# Antibody Fv mutations at the interface with a peptidase C39 domain-containing protein

The target was a peptidase C39 domain-containing protein from Hymenobacter.

Target sequence: MNLVLQKPGSSNCGQCCVAMIAGLTRKQSCKKFGTKGVTTTKSVSRVLKKLGYQVNERLVSFRKESSLPDTCMLRLRFPKEVQRTGHWVVYHNGLIYCPSLGIYSYTELSTRDGVKCTSYLGFTAK

Starting Fv, numbered sequentially along each chain: VH: QVQLQQSGPELVRPGASVKISCKASGYTFTNFLMNWVKQRPGQGLEWIGWILPRNGKTKYNEKFKGKATLTVDKSSSTAFMQLSSLTSEDSAVYFCATRDQYGEYYWGQGTTVTVSS VL: DIVMTQAAFSNPVTLGTSASISCRSSKSLLLVDRNNLLYWYLQRPGQSPQLLIYRASNRASGVPDRFSGSGSGTDFALRISRVEAEDVGVYYCGQDLSGELTFGTGTKLELK

Predicted complex (target, then binder):
Amino acid sequence: MNLVLQKPGSSNCGQCCVAMIAGLTRKQSCKKFGTKGVTTTKSVSRVLKKLGYQVNERLVSFRKESSLPDTCMLRLRFPKEVQRTGHWVVYHNGLIYCPSLGIYSYTELSTRDGVKCTSYLGFTAK
Amino acid sequence: QVQLQQSGPELVRPGASVKISCKASGYTFTNFLMNWVKQRPGQGLEWIGWILPRNGKTKYNEKFKGKATLTVDKSSSTAFMQLSSLTSEDSAVYFCATRDQYGEYYWGQGTTVTVSS
Amino acid sequence: DIVMTQAAFSNPVTLGTSASISCRSSKSLLLVDRNNLLYWYLQRPGQSPQLLIYRASNRASGVPDRFSGSGSGTDFALRISRVEAEDVGVYYCGQDLSGELTFGTGTKLELK
């Protein structure tokens, strides 16, 4: 899985995550979405389905790392003074591929002060 | 207290291989990336790559692909780096380093590798 | 690839005075969480690098308060107030964006 970074201050973390999953560039993924802006669970699911993935219809509430699929899109929350919207990352076998921070172990990122894992979107390749 | 204890100095011939170690303590070894860094005499710091001990996943600086091989032994909390096909350009001090959840870096004491003809 | 640029030498300083060391990144290190992924290290002769500052402005554990970091985006500085003899060495800036570490070439702090 190759890292795809977003530009600082951009809102295209969802497009970057799909790019990492599907082996696309950031530009190609934004084209599939039809936007460079904020994505929703619905738009992410739609694009992944068009790319040949079977996608869960809804987010699953986060409980603990051991309950995650080996690969999924994970939703993070920052303190409101840092960022008011959730942030998409890709979880893959104990690693987090973050469009804004790069590659970290799950523990390194998820235990940062003020960071909270809230939910994930599951998918499988067809 | 995070501590990284590296193996002792190595004197090796050109064309040989060497394997150096970094034993970790004071934290959960399997959960944090272990980095390796090269420093030639009188020169700056050069990142070689990292390994996640939990599953052995690695990432390498392109310059070091084929030169360095990173592995771990989870049972002994020890990371290893093997350097192959040694030349005089591989003579350097090699450091292991890890980052905690706060972003603070901890470094091993370094291992000197000397390649002499 | 991110290139970190430092001058090879600081202006020589007198003990007890202030020093400043600059670092420039070829790409912005400012992230969506408003952290800058910029680190400062001191390496004394024959020793491993010692972390001084993480995330541009946070002093590492055990580092004296005479060390402070500043800057954002692409331009960063390390300030050392009341320079002491033990502060002599090479100062590296580094970044770990995408989990890949890169370092400046180092700035040697010299005493007059």

All structures and outcomes described here came from computational prediction, not from measurement.

(1) Binding after VH R54N, VL V32G and VL S98Q was predicted to be greatly reduced from that of the starting design. VH R54 had formed a salt bridge with target E65, VL V32 had rested on target S100, and VL S98 had made only marginal contact. The variant could not be placed reliably. Losing the salt bridge may have contributed, but the three effects could not be separated.

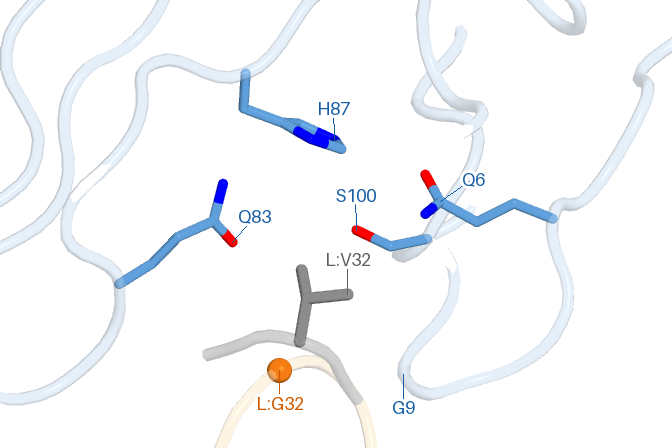
VL V32G overlaid on the earlier pose, with the old side chain gray, the new residue orange and target residues, including H87 and S100, blue. These views use one predicted model apiece and draw its polar contacts as dashes; the text goes by what most predictions agree on, which may be fewer bonds.

(2) VL R34K with VL S98D left the predicted binding advantage with the starting design. Neither side chain at VL 34 engaged the target steadily. VL S98 had grazed target L3, L5, G102 and I103, whereas aspartate grazed only L3. A charge may have suited this nonpolar patch poorly, although such faint contacts explained little.

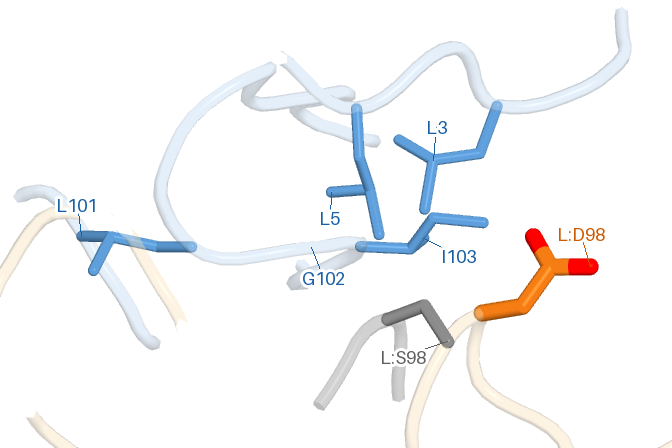
VL S98D with target L3, L5, G102 and I103.

(3) VL D96E gave a much looser predicted binder than the starting design. The aspartate had no persistent target contact, and the longer glutamate yielded no dependable model of the complex, so the contacts did not explain the loss.

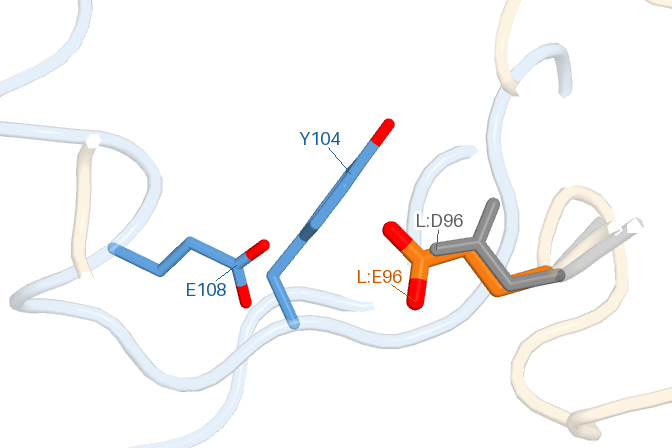
VL D96E with target Y104 and E108.

(4) After VH R54G, VL L31F and VL L37I, predicted binding was reduced. Glycine could not keep the salt bridge to target E65. VL L31 had lain against target S100 and L101, while VL L37 had brushed target L101 and Y104. The variant's placement was too uncertain to judge how the new side chains fitted.

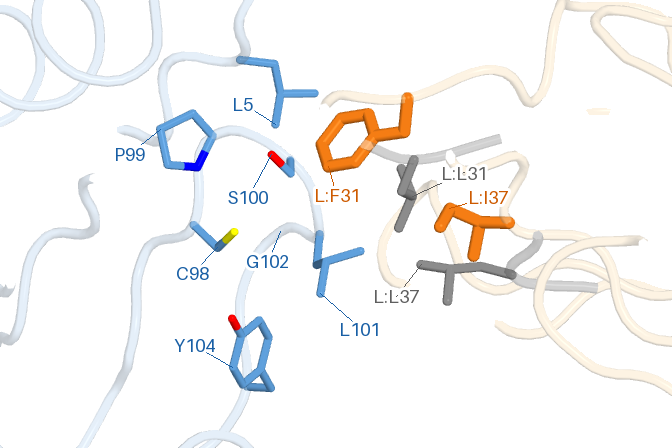
VL L31F and VL L37I with target S100, L101 and Y104.

(5) VL R55P held the predicted binding advantage over the starting design and became the best design so far. The CDR-L2 arginine had sat close to target R112, also positively charged. Proline made no steady contact, suggesting that the benefit came from relieving repulsion. Elsewhere, VH Q101 gained a backbone hydrogen bond to target R112 and VL L97 reached target L101, while VH F32 lost target T107 and VL V32 lost target S100.

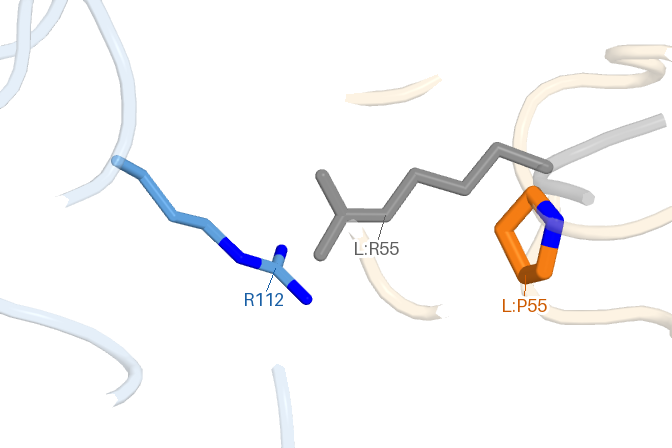
VL R55P with target R112.

(6) VL L97F produced a far looser predicted binder than the best design so far. The CDR-L3 leucine had contacted target L5 and L101. Phenylalanine kept the first but met target S100 in place of the second, so the bulkier ring may have fitted poorly against the two leucines.

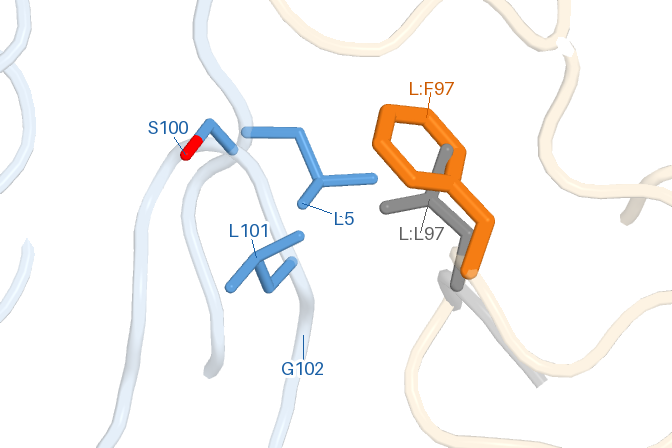
VL L97F with target L5, S100 and L101.

(7) Computed binding after VH W50L fell sharply. The CDR-H2 tryptophan had covered target L95 and I103, and no reliable complex emerged with leucine. Although still hydrophobic, leucine was probably too small to replace the broad indole ring.

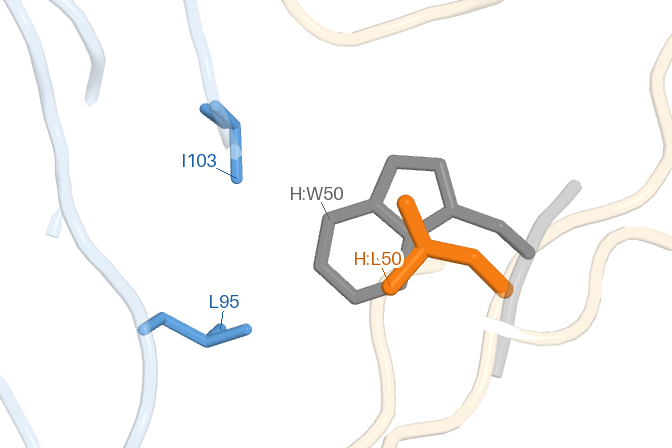
VH W50L with target L95 and I103.

(8) VH L33I, VH L52F and VL L31T together surpassed the best design so far in predicted binding and were carried forward. VH L33 had only skimmed the target, whereas isoleucine settled against target L95 and Y104. VH F52 retained target G94 and L95 and added S105. The smaller VL T31 kept target L101 but gave up S100, which VL V32 regained, and VL S28 reached target P8. Fuller packing around target L95 was a plausible cause, although no mutation was tested alone.

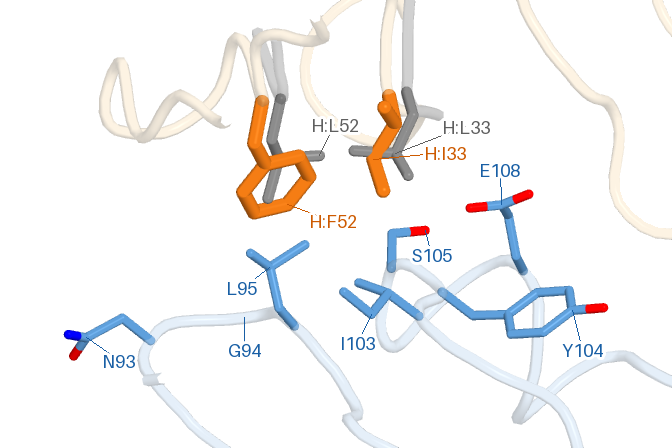
VH L52F and VH L33I with target G94, L95, Y104 and S105.

(9) VL Y54L was predicted to bind about as tightly as the best design so far and was not retained. This framework tyrosine had only a glancing contact with target Y104, and leucine had no steady partner, while VL D33 gained packing against target V82. The ring therefore appeared to contribute little.

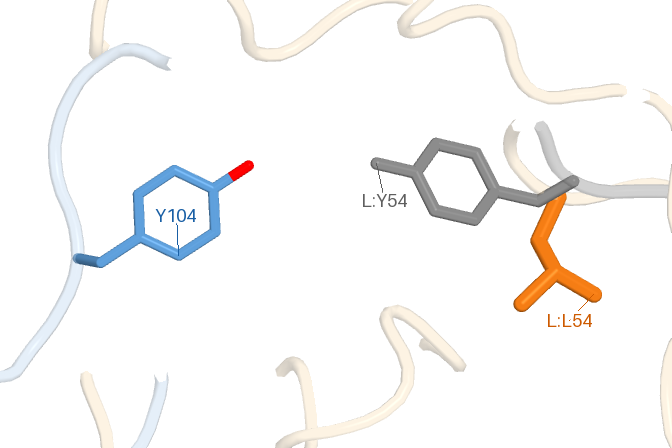
VL Y54L with target Y104.

(10) Following VH R99D and VH D100K, modelled binding was greatly reduced. In CDR-H3, VH R99 had formed a salt bridge with target E108, lain against target Y104 and hydrogen-bonded to the backbone of target I103. Aspartate lost these interactions and put a negative charge beside target E108, a likely source of repulsion. VH D100 had grazed that glutamate, but lysine found no steady partner. VL S28 and VL L97 also lost target P8 and L5, respectively.

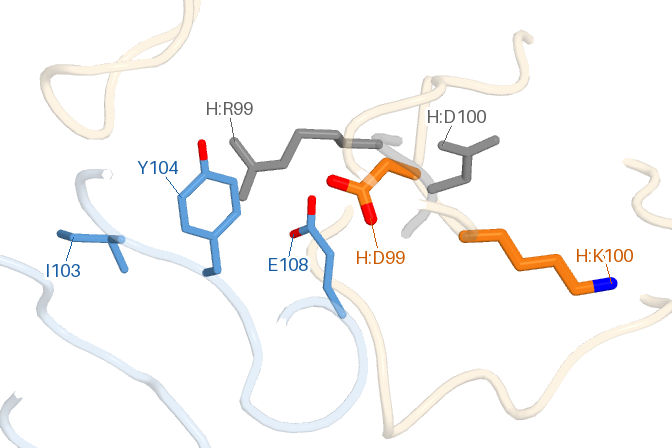
VH R99D and VH D100K with target I103, Y104 and E108.

(11) VH F32Y, VH R99T and VH G103D fell far behind the best design so far in predicted binding. VH F32 had rested on target E108, and VH G103 had lightly touched target R112. The variant had no trustworthy placement, but threonine could not supply the salt bridge to target E108. As in design 10, the result suggested a need for VH R99 without isolating it.

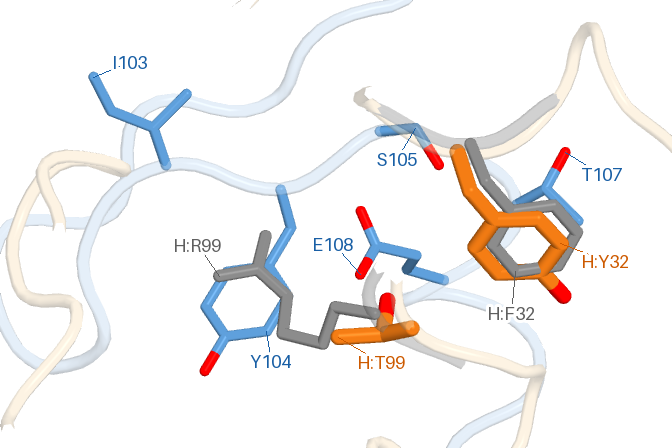
VH R99T and VH F32Y overlaid on the earlier pose, with target I103, Y104 and E108.

(12) VL D33M with VL L97I gave a tighter predicted binder, which became the best design so far. VL D33, initially salt-bridged to target R112, by now only grazed target V82 and L101. Methionine packed against target F78, L101 and V115, a hydrophobic patch that plausibly suited its flexible, nonpolar side chain. VL I97 kept target L101 but not L5. VL R34 gained a hydrogen bond to the backbone of target V82, and VH R99 packed against target E108 while nearing the like charge of target R112. The two mutations' contributions were not separated.

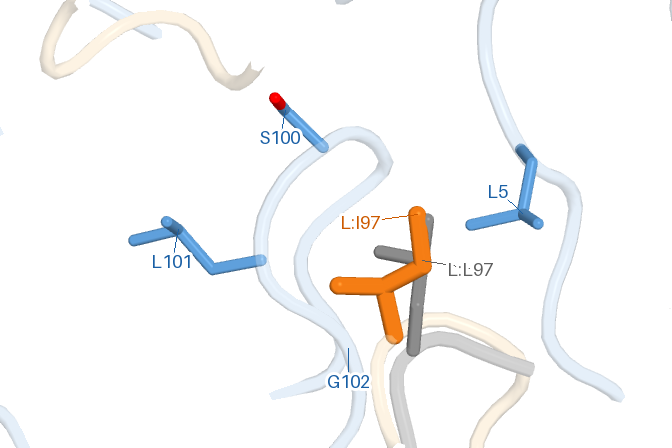
VL L97I with target L5 and L101.

(13) Binding after VH F32L was predicted to weaken. The CDR-H1 phenylalanine had lain on target E108, whereas leucine met target T107. VH N31, I33 and W50 lost packing against target T107, I103 and L95, respectively. These losses apparently outweighed a new backbone hydrogen bond from VH Q101 to target T111, contact between VL M33 and target G114, and a salt bridge from VL D96 to target R112.

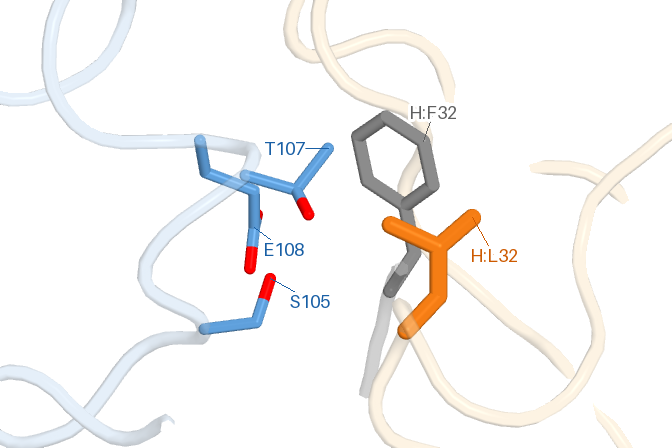
VH F32L with target S105, T107 and E108.

(14) VH R54W with VL I97V left a large predicted binding advantage to the best design so far. Tryptophan removed the charge paired with target E65, and valine shortened the side chain that had contacted target L101. Either could have mattered, and the complex was too uncertain to show new contacts.

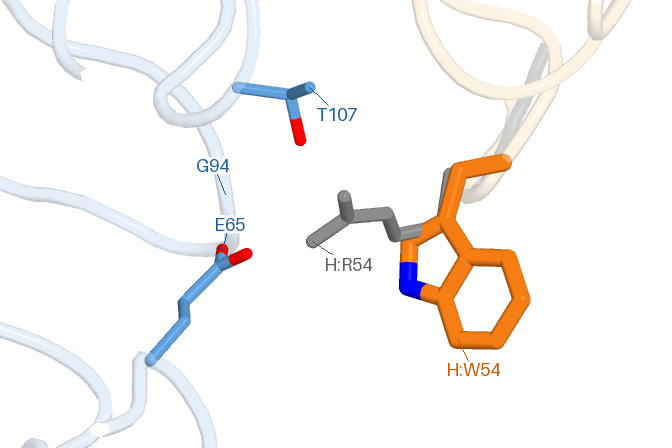
VH R54W overlaid on the earlier pose, with target E65, G94 and T107.

(15) VH N55G, VH G103S and VL V32P yielded a much looser predicted binder. VH G55 lacked asparagine's hydrogen bond to the backbone of target N93, and VH S103 lost glycine's slight contact with target R112. VL V32 had packed against target F78, H87 and S100, with a backbone hydrogen bond to the last. Proline, which has no backbone NH, kept only the S100 packing. VH F32 regained target T107, but VH I33 and R99 lost their interactions with target I103, and VH Q101 its bond to target R112. The scattered losses probably acted together.

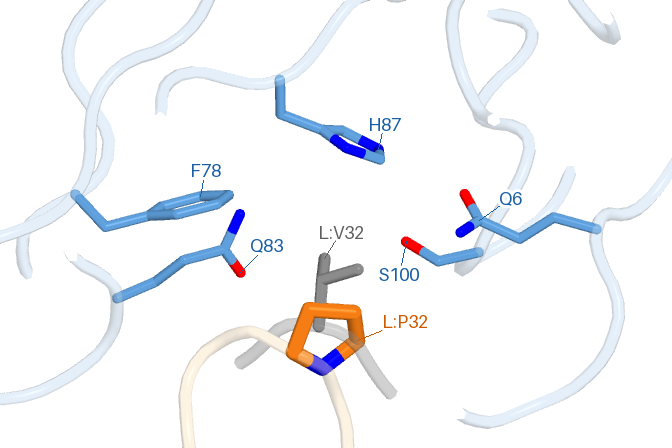
VL V32P with target F78, H87 and S100.

(16) Predicted binding after VH W50Q and VH Q101H dropped steeply. Where tryptophan had covered target L95 and I103, glutamine merely brushed I103. VH H101 contacted target T111 but lacked the earlier backbone hydrogen bond to target R112. VH F32 gained target T107, while VL V32 lost target F78 and its bond to S100, and VL M33 lost target V115. Given design 7, removing the tryptophan probably contributed.

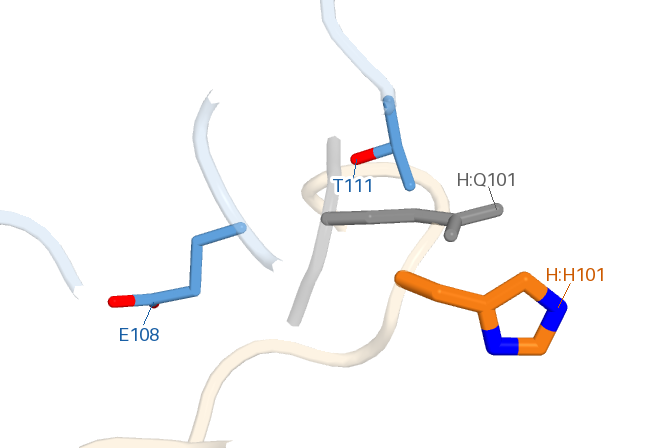
VH Q101H with target E108 and T111.

Design 12 was the best overall, with a confidently modelled interface and far better predicted binding than the starting Fv. It carried VH L33I and L52F, together with VL L31T, D33M, R55P and L97I.

Final sequence: VH: QVQLQQSGPELVRPGASVKISCKASGYTFTNFIMNWVKQRPGQGLEWIGWIFPRNGKTKYNEKFKGKATLTVDKSSSTAFMQLSSLTSEDSAVYFCATRDQYGEYYWGQGTTVTVSS VL: DIVMTQAAFSNPVTLGTSASISCRSSKSLLTVMRNNLLYWYLQRPGQSPQLLIYPASNRASGVPDRFSGSGSGTDFALRISRVEAEDVGVYYCGQDISGELTFGTGTKLELK

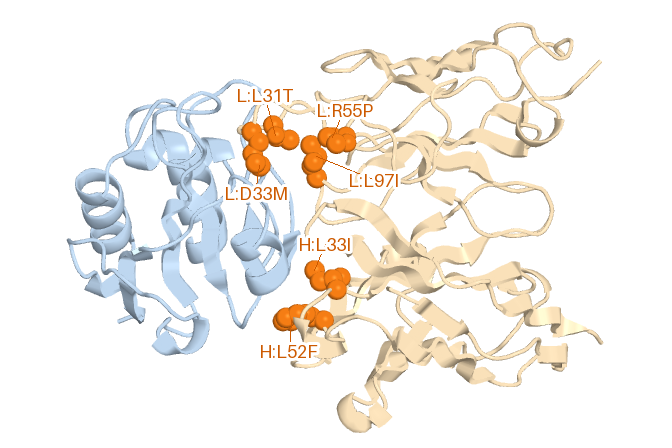
The final complex, with the target pale blue, the binder pale orange and side chains that differ from the start as orange spheres.

Overall, the predictions favored nonpolar coverage of two target patches. Around target L95, I103 and Y104, they favored tryptophan at VH 50, with isoleucine at VH 33 and phenylalanine at VH 52. Around target F78, L101 and V115, they favored methionine at VL 33 and compact, branched side chains at VL 31, 32 and 97. The preferred polar partners were VH R54 for target E65, VH R99 for target E108 and VH N55 for the backbone of target N93. Most of these preferences rested on combined mutations.

Single mutations gave the clearest guidance: the predictions favored keeping the aromatic rings of VH W50 and F32, leaving VL D96 unchanged, and placing uncharged proline rather than arginine at VL 55, near target R112. They disfavored phenylalanine at VL 97 and, less conclusively, proline at VL 32 and a negative charge at VH 99 beside target E108.